Biochemist: The target is the cytotoxic translational repressor of a toxin-antitoxin stability system from Verrucomicrobiota, or possibly one domain of it: MKSVRIEATLRKKIRGKPLAQRRAIGRRIAEIQEAIGKPHLHRGLGLRKLRDEYFEVRLGLQERLVFENTSDALVFEFIGNHDEVKRFLRGR

The starting binder is a nanobody: EVQLVESGGGVVQPGGSLRLSCVASRINVEHRRLAWYRQTPGNQRDWLATITENGDLTYADSVKGRFTVSRDNAKNTVYLQMNSLRPEDTALYYCRDSTTRYWGQGTLVTVSS

Computed backbone of the complex, before any changes:
Amino acid sequence: MKSVRIEATLRKKIRGKPLAQRRAIGRRIAEIQEAIGKPHLHRGLGLRKLRDEYFEVRLGLQERLVFENTSDALVFEFIGNHDEVKRFLRGR
Amino acid sequence: EVQLVESGGGVVQPGGSLRLSCVASRINVEHRRLAWYRQTPGNQRDWLATITENGDLTYADSVKGRFTVSRDNAKNTVYLQMNSLRPEDTALYYCRDSTTRYWGQGTLVTVSS
Repeated sequence: MKSVRIEATLRKKIRGKPLAQRRAIGRRIAEIQEAIGKPHLHRGLGLRKLRDEYFEVRLGLQERLVFENTSDALVFEFIGNHDEVKRFLRGR
Repeated sequence: EVQLVESGGGVVQPGGSLRLSCVASRINVEHRRLAWYRQTPGNQRDWLATITENGDLTYADSVKGRFTVSRDNAKNTVYLQMNSLRPEDTALYYCRDSTTRYWGQGTLVTVSS
């Protein structure tokens, strides 16, 4: 099971959210950590591969959580809507 | 497997400059997306700059105006020119191709008086 890392900019944004949302994000990250590398567990997570080793997972209707699957960690880097995710990837 | 080797790190005084090199093997850097990162002990790796497939350059706010990425296709090398260095720029520096999942050894930059 890979370690989880959260980029500082994303960590600040999460800390500014209501507690219920912070807990929901935490549960989602734990689900991804358990499922990565186990394709039979990907179904139902809403996990979608973007570019290279970048992935997104849905958080409700409008937001997506973006992470990178590296050799030593799952690095969570961004949260935003569809258009914001596209813009984020274009700059990375 | 693709390998990217970082070099050019060293000790420099505040306000000084260094140029880091990222030499590629088994891929051409031309039309490749490559990025520079840095890491201090106990902290996450921070993204610094990217040269895109089309040659566009993007920079993190913390380094914009001080750091410049360039590419030399003949030498199969991507450079990070670092100017106006500060003590907080002290870190292990990495380059990475967008398709690799692995980190190299990095090159150490120390900014101290």

Where does it sit?

Structural biologist: Numbering each chain sequentially, without an antibody scheme, it covers target strand residues including R51, E68 and T70, the loops at D52 and S71, and the tail, R90 to R92. The nanobody's CDR1 and CDR2 meet that basic tail, CDR3 faces the acidic D52, E53 and E68, and the framework contributes too. All structures and outcomes here are computed, not measured, with each edit's effect inferred from how a model rates the interface.

Biochemist: Are T50→K and S98→Y in the binder likely to hurt the interaction?

Structural biologist: Yes, predicted binding falls. T50, in CDR2, rested against the target's R92, and S98, in CDR3, hydrogen-bonded to its D52. The variant cannot be placed reliably. Lysine might repel R92 and tyrosine might crowd the D52 loop, but the two effects can't be separated. The starting sequence remains the working design.

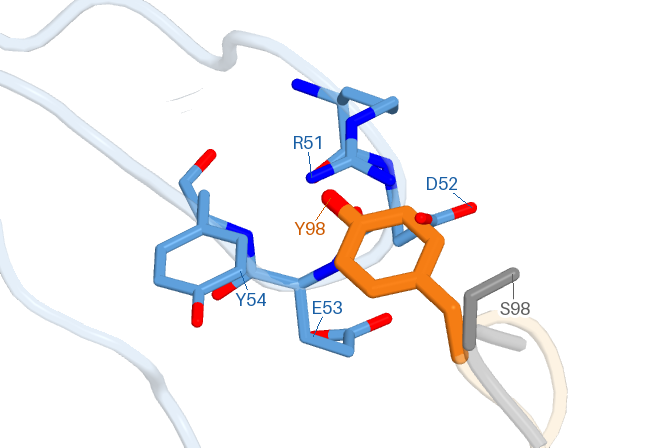
S98→Y laid onto the earlier pose near target R51, D52, E53 and Y54, with the old side chain gray, the new one orange and target residues blue. Dashes in these pictures mark polar contacts in a single prediction; the text counts only contacts that most of the models share.

Biochemist: Give me a call on T99→G with R101→K, both in CDR3: keep, cut or indifferent?

Structural biologist: Keep; modelled binding improves, and both enter the working design. Position 99 only grazes the target's D52, before and after. K101 preserves arginine's packing on target E53 and its backbone hydrogen bonds with S71, still lies near the like-charged K2, and adds packing on T70. The slimmer lysine may fit better, or glycine may relax the loop; neither is tested alone.

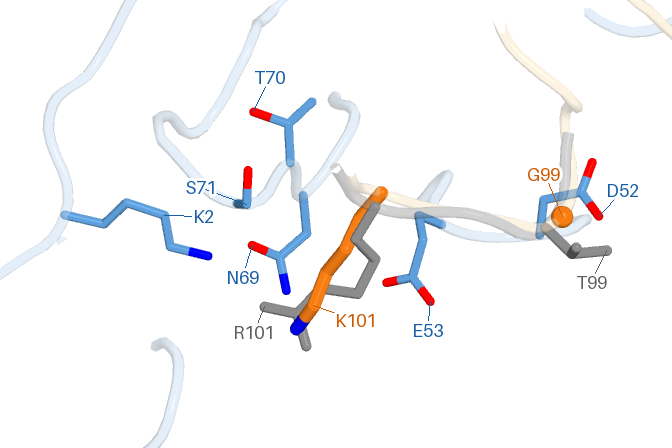
R101→K and T99→G beside target K2, D52, E53, N69, T70 and S71.

Biochemist: Do R96→K and K101→T strengthen binding?

Structural biologist: No, it is predicted to get much weaker. R96, in CDR3, formed a salt bridge with the target's E68, while K101 lay across E53 and T70. No dependable pose emerges. Lysine keeps the charge at 96 but lacks arginine's forked hydrogen-bonding tip, and threonine shortens 101, so either could be responsible.

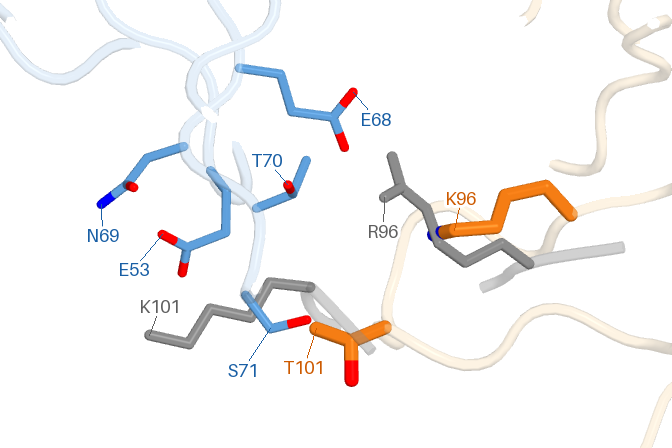
K101→T and R96→K with target E53, E68, N69, T70 and S71.

Biochemist: Would R96→H on its own do harm?

Structural biologist: Yes, a great deal in the prediction, and the binder's position becomes uncertain. Histidine is shorter and mostly neutral, so it probably cannot sustain the salt bridge to the target's E68. This single edit suggests the arginine is an anchor.

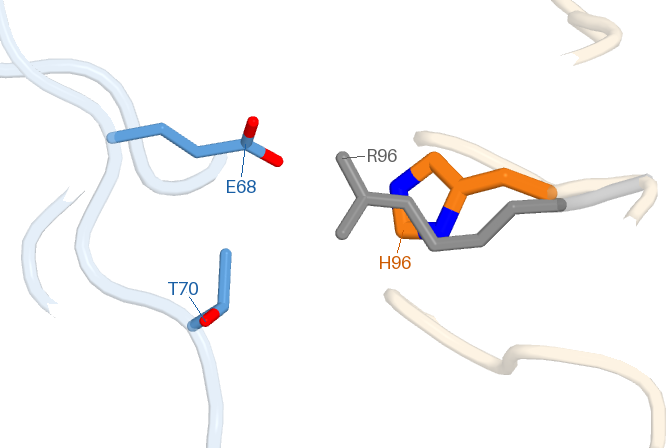
R96→H laid onto the earlier pose near target E68 and T70.

Biochemist: Keep or cut the binder's E53→I with S98→R?

Structural biologist: Cut; expected binding drops sharply, with no convincing complex. The binder's E53, in CDR2, had no consistent contact, while S98 had its hydrogen bond to target D52. Arginine looks suited to acidic neighbors, but its broad tip might not fit, or isoleucine might disturb CDR2. The contacts don't settle it.

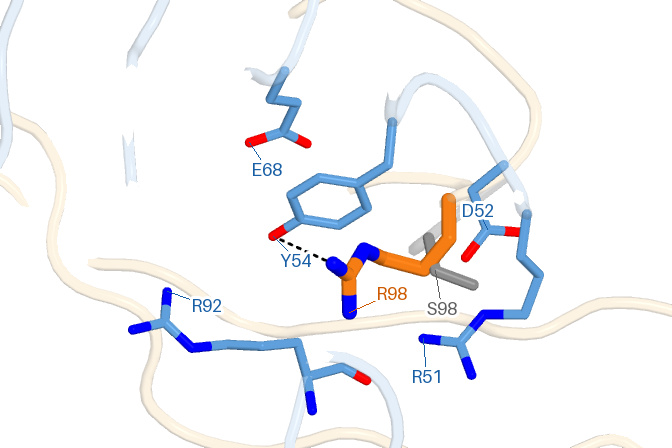
S98→R among target R51, D52, Y54, E68 and R92.

Biochemist: Does S98→P tighten the interaction?

Structural biologist: No, the model has it weakening. Proline has no hydroxyl to bond with the target's D52, and only brushes that residue and E68. The binder's framework Q44 also stops packing on target E7. Losing a polar contact and stiffening the loop probably both cost something.

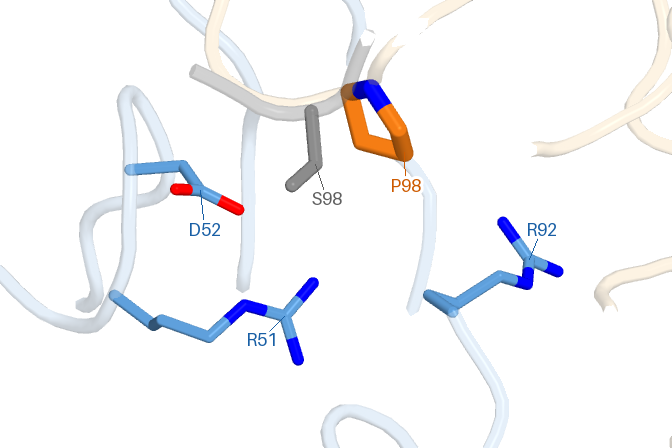
S98→P beside target R51, D52 and R92.

Biochemist: Is T50→F likely to hurt?

Structural biologist: Yes, computed binding declines and the pose is unresolved. Threonine packed against the target's R92. An aromatic ring can stack on arginine in principle, but this spot may have room only for something small.

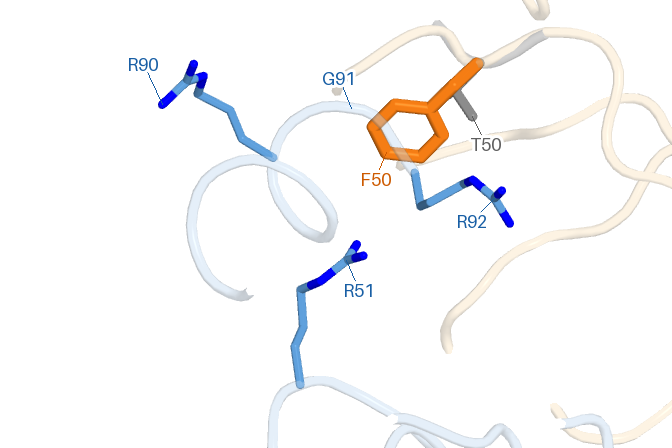
T50→F laid onto the earlier pose near target R51, R90, G91 and R92.

Biochemist: What's your call on T58→Q, in CDR2?

Structural biologist: Cut; predicted binding is far poorer, and no trustworthy arrangement appears. T58 packed on the target's G91 and hydrogen-bonded to its backbone. Glycine lets a partner come close, which suits a short hydroxyl side chain. Glutamine is polar too, but probably overshoots.

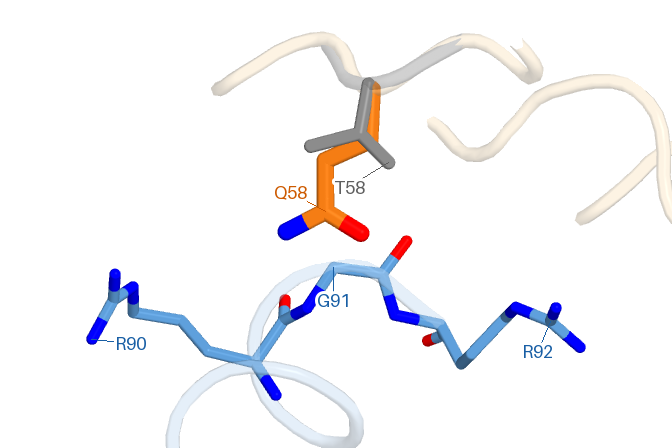
T58→Q laid onto the earlier pose near target R90, G91 and R92.

Biochemist: Does S98→F strengthen binding?

Structural biologist: No, it is expected to weaken. The ring packs on the target's Y54 and R92 but gives up the hydrogen bond to D52. Elsewhere, binder R45 loses its salt bridge to target D72, and binder K101 its packing on T70. The new packing apparently doesn't repay those losses.

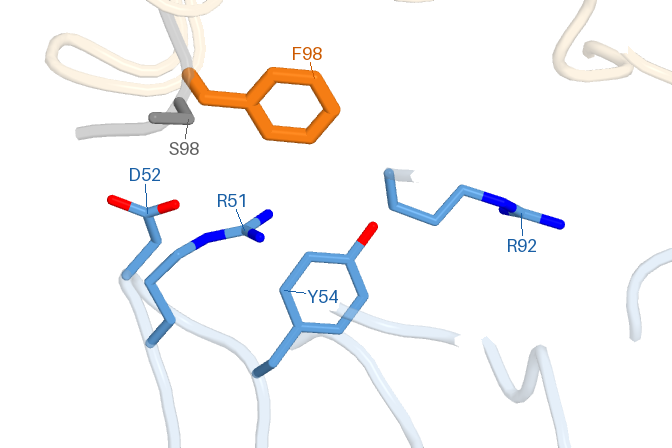
S98→F with target R51, D52, Y54 and R92.

Biochemist: Would T50→Q with K101→Q damage the interaction?

Structural biologist: Yes, modelled binding worsens, and the nanobody docks differently. Position 50 leaves the target's R92 and just skims H40, L41 and R43. Position 101 leaves E53, T70 and S71 for a faint contact with M1. Close contacts give way to glancing ones, though I can't say which edit drives the move.

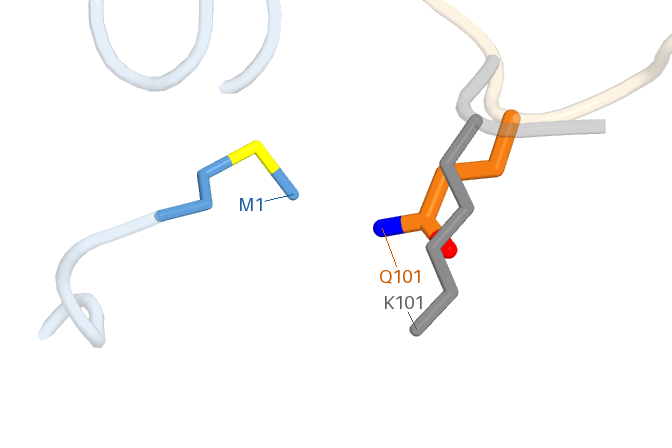
K101→Q near target M1, with the old binder laid onto the new pose.

Biochemist: Keep, cut or indifferent on S98→K?

Structural biologist: Keep; predicted binding improves greatly, and K98 joins the working design. In place of serine's bond to the target's D52, lysine packs on Y54, hydrogen-bonds to it and forms a salt bridge with E68, though binder Q44 loses its packing on target E7. A slender chain with a charged tip seems to supply both the packing phenylalanine offered and the polar bonds it couldn't. The earlier arginine came with another edit, so it leaves open whether any long positive side chain would do.

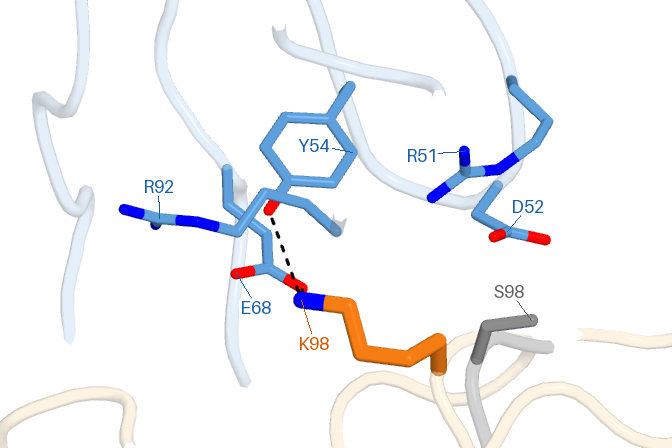
S98→K among target R51, D52, Y54, E68 and R92.

Biochemist: Do T52→M and T58→H, both in CDR2, make binding stronger?

Structural biologist: No, much weaker in the model. Position 52 goes from grazing the target's R90 to grazing R51, R90 and R92. H58 still packs on G91 but loses the backbone hydrogen bond. Binder R33 drops its bond to target R90's backbone, and binder K101 its packing on S71. There are gains, including a salt bridge from R33 to target D52 and a hydrogen bond from binder W103 to target T70. My inference is that the grip on the tail matters more, though neither edit is isolated.

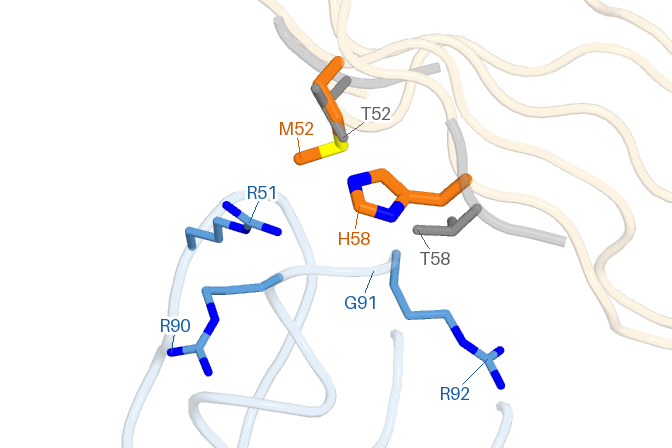
T58→H and T52→M beside target R51, R90, G91 and R92.

Biochemist: Are R96→Y and G99→S likely to hurt?

Structural biologist: Yes, severely by the prediction, leaving no credible docking. Tyrosine cannot replace the salt bridge to the target's E68, whereas G99 made only light contact with its D52 and E53. Given the histidine result I suspect position 96, but serine may contribute.

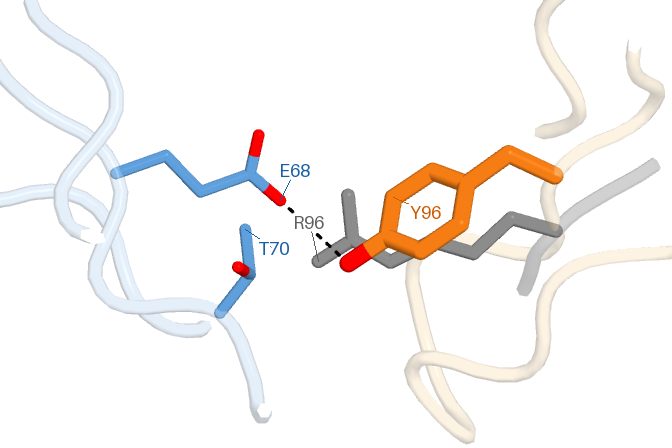
R96→Y near target E68 and T70.

Biochemist: Your call on T50→D with T52→P?

Structural biologist: Cut; computed binding falls steeply, and the binder finds no definite position. In the working design, T50 hydrogen-bonds to the backbone of the target's G91 as well as packing on R92, while T52 only brushes R90. Aspartate might seem to suit those arginines, but it removes threonine's hydroxyl and methyl, and proline may distort CDR2.

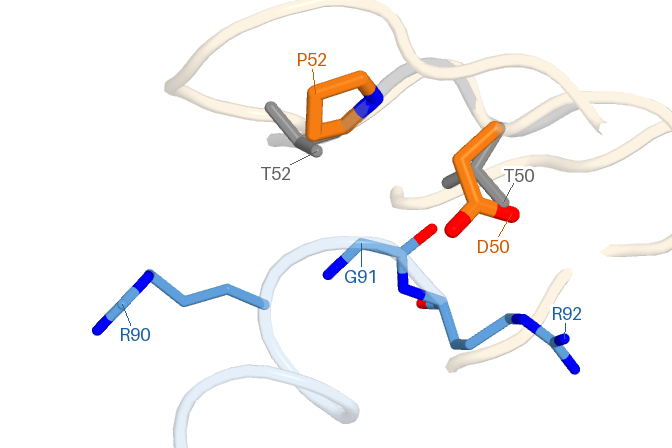
T50→D and T52→P laid onto the earlier pose near target R90, G91 and R92.

Biochemist: Does K98→N strengthen binding?

Structural biologist: No, it is expected to be far weaker, with the pose in doubt. Asparagine is shorter and uncharged, so it can't form lysine's salt bridge with the target's E68 and probably reaches Y54 poorly. Polarity alone doesn't seem enough.

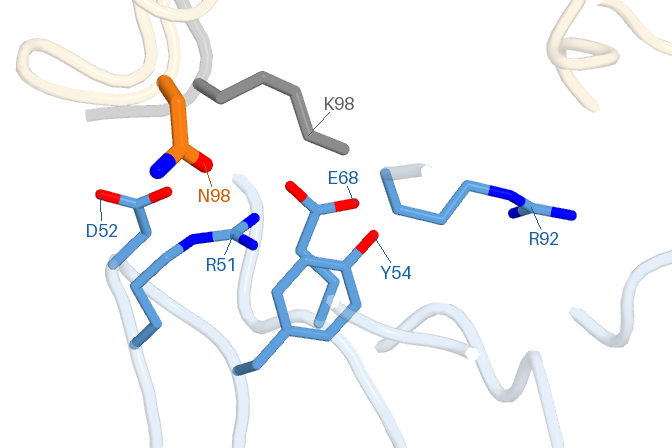
K98→N laid onto the earlier pose near target R51, D52, Y54, E68 and R92.

Biochemist: Would K98→I with G99→L hurt?

Structural biologist: Yes, predicted binding suffers badly, and there is no reliable complex to inspect. Isoleucine offers neither the hydrogen bond to the target's Y54 nor the salt bridge to E68, and leucine adds bulk beside its D52 and E53. Two hydrophobic residues probably suit this acidic patch poorly, though their shares are unknown.

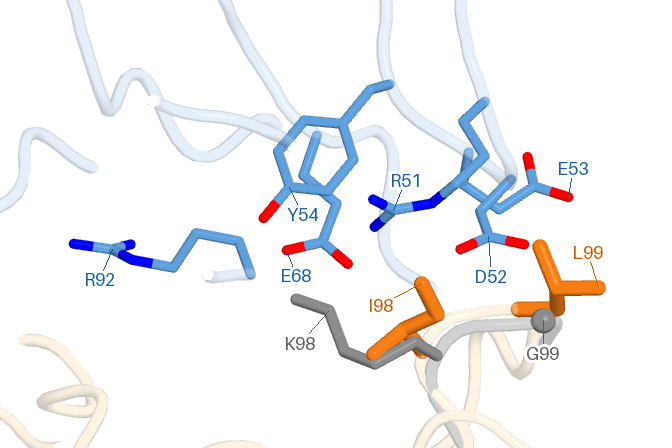
K98→I and G99→L laid onto the earlier pose near target R51, D52, E53, Y54, E68 and R92.

Biochemist: So which design comes out best?

Structural biologist: The one carrying S98→K, T99→G and R101→K. Its predicted binding is far better than the start's, although confidence in the interface is only moderate. Its sequence is: EVQLVESGGGVVQPGGSLRLSCVASRINVEHRRLAWYRQTPGNQRDWLATITENGDLTYADSVKGRFTVSRDNAKNTVYLQMNSLRPEDTALYYCRDKGTKYWGQGTLVTVSS

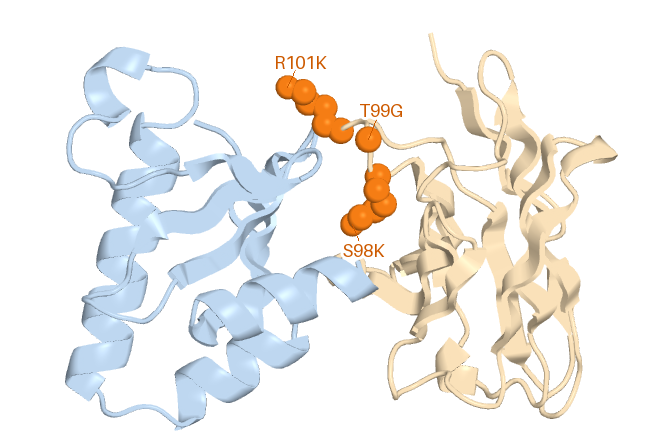
The whole final complex, with the target pale blue, the binder pale orange and side chains that differ from the start as orange spheres.

Biochemist: What does this target want from a binder?

Structural biologist: The predictions favor long, positive CDR3 side chains converging on the target's E68: arginine at binder position 96, and lysine at 98, which also engages target Y54. They favor G99 and K101 as a pair, with 101 bonding through its backbone to target S71. At the target's tail, they favor small threonines at binder positions 50 and 58, both hydrogen-bonded to the G91 backbone.

The binder's R33 and W47 pack on target R92, and its framework Q44, R45 and W103 reach target I6 and D72, though none of these was varied. The predictions argue against replacing R96, putting uncharged residues in place of K98, or enlarging either threonine at the tail.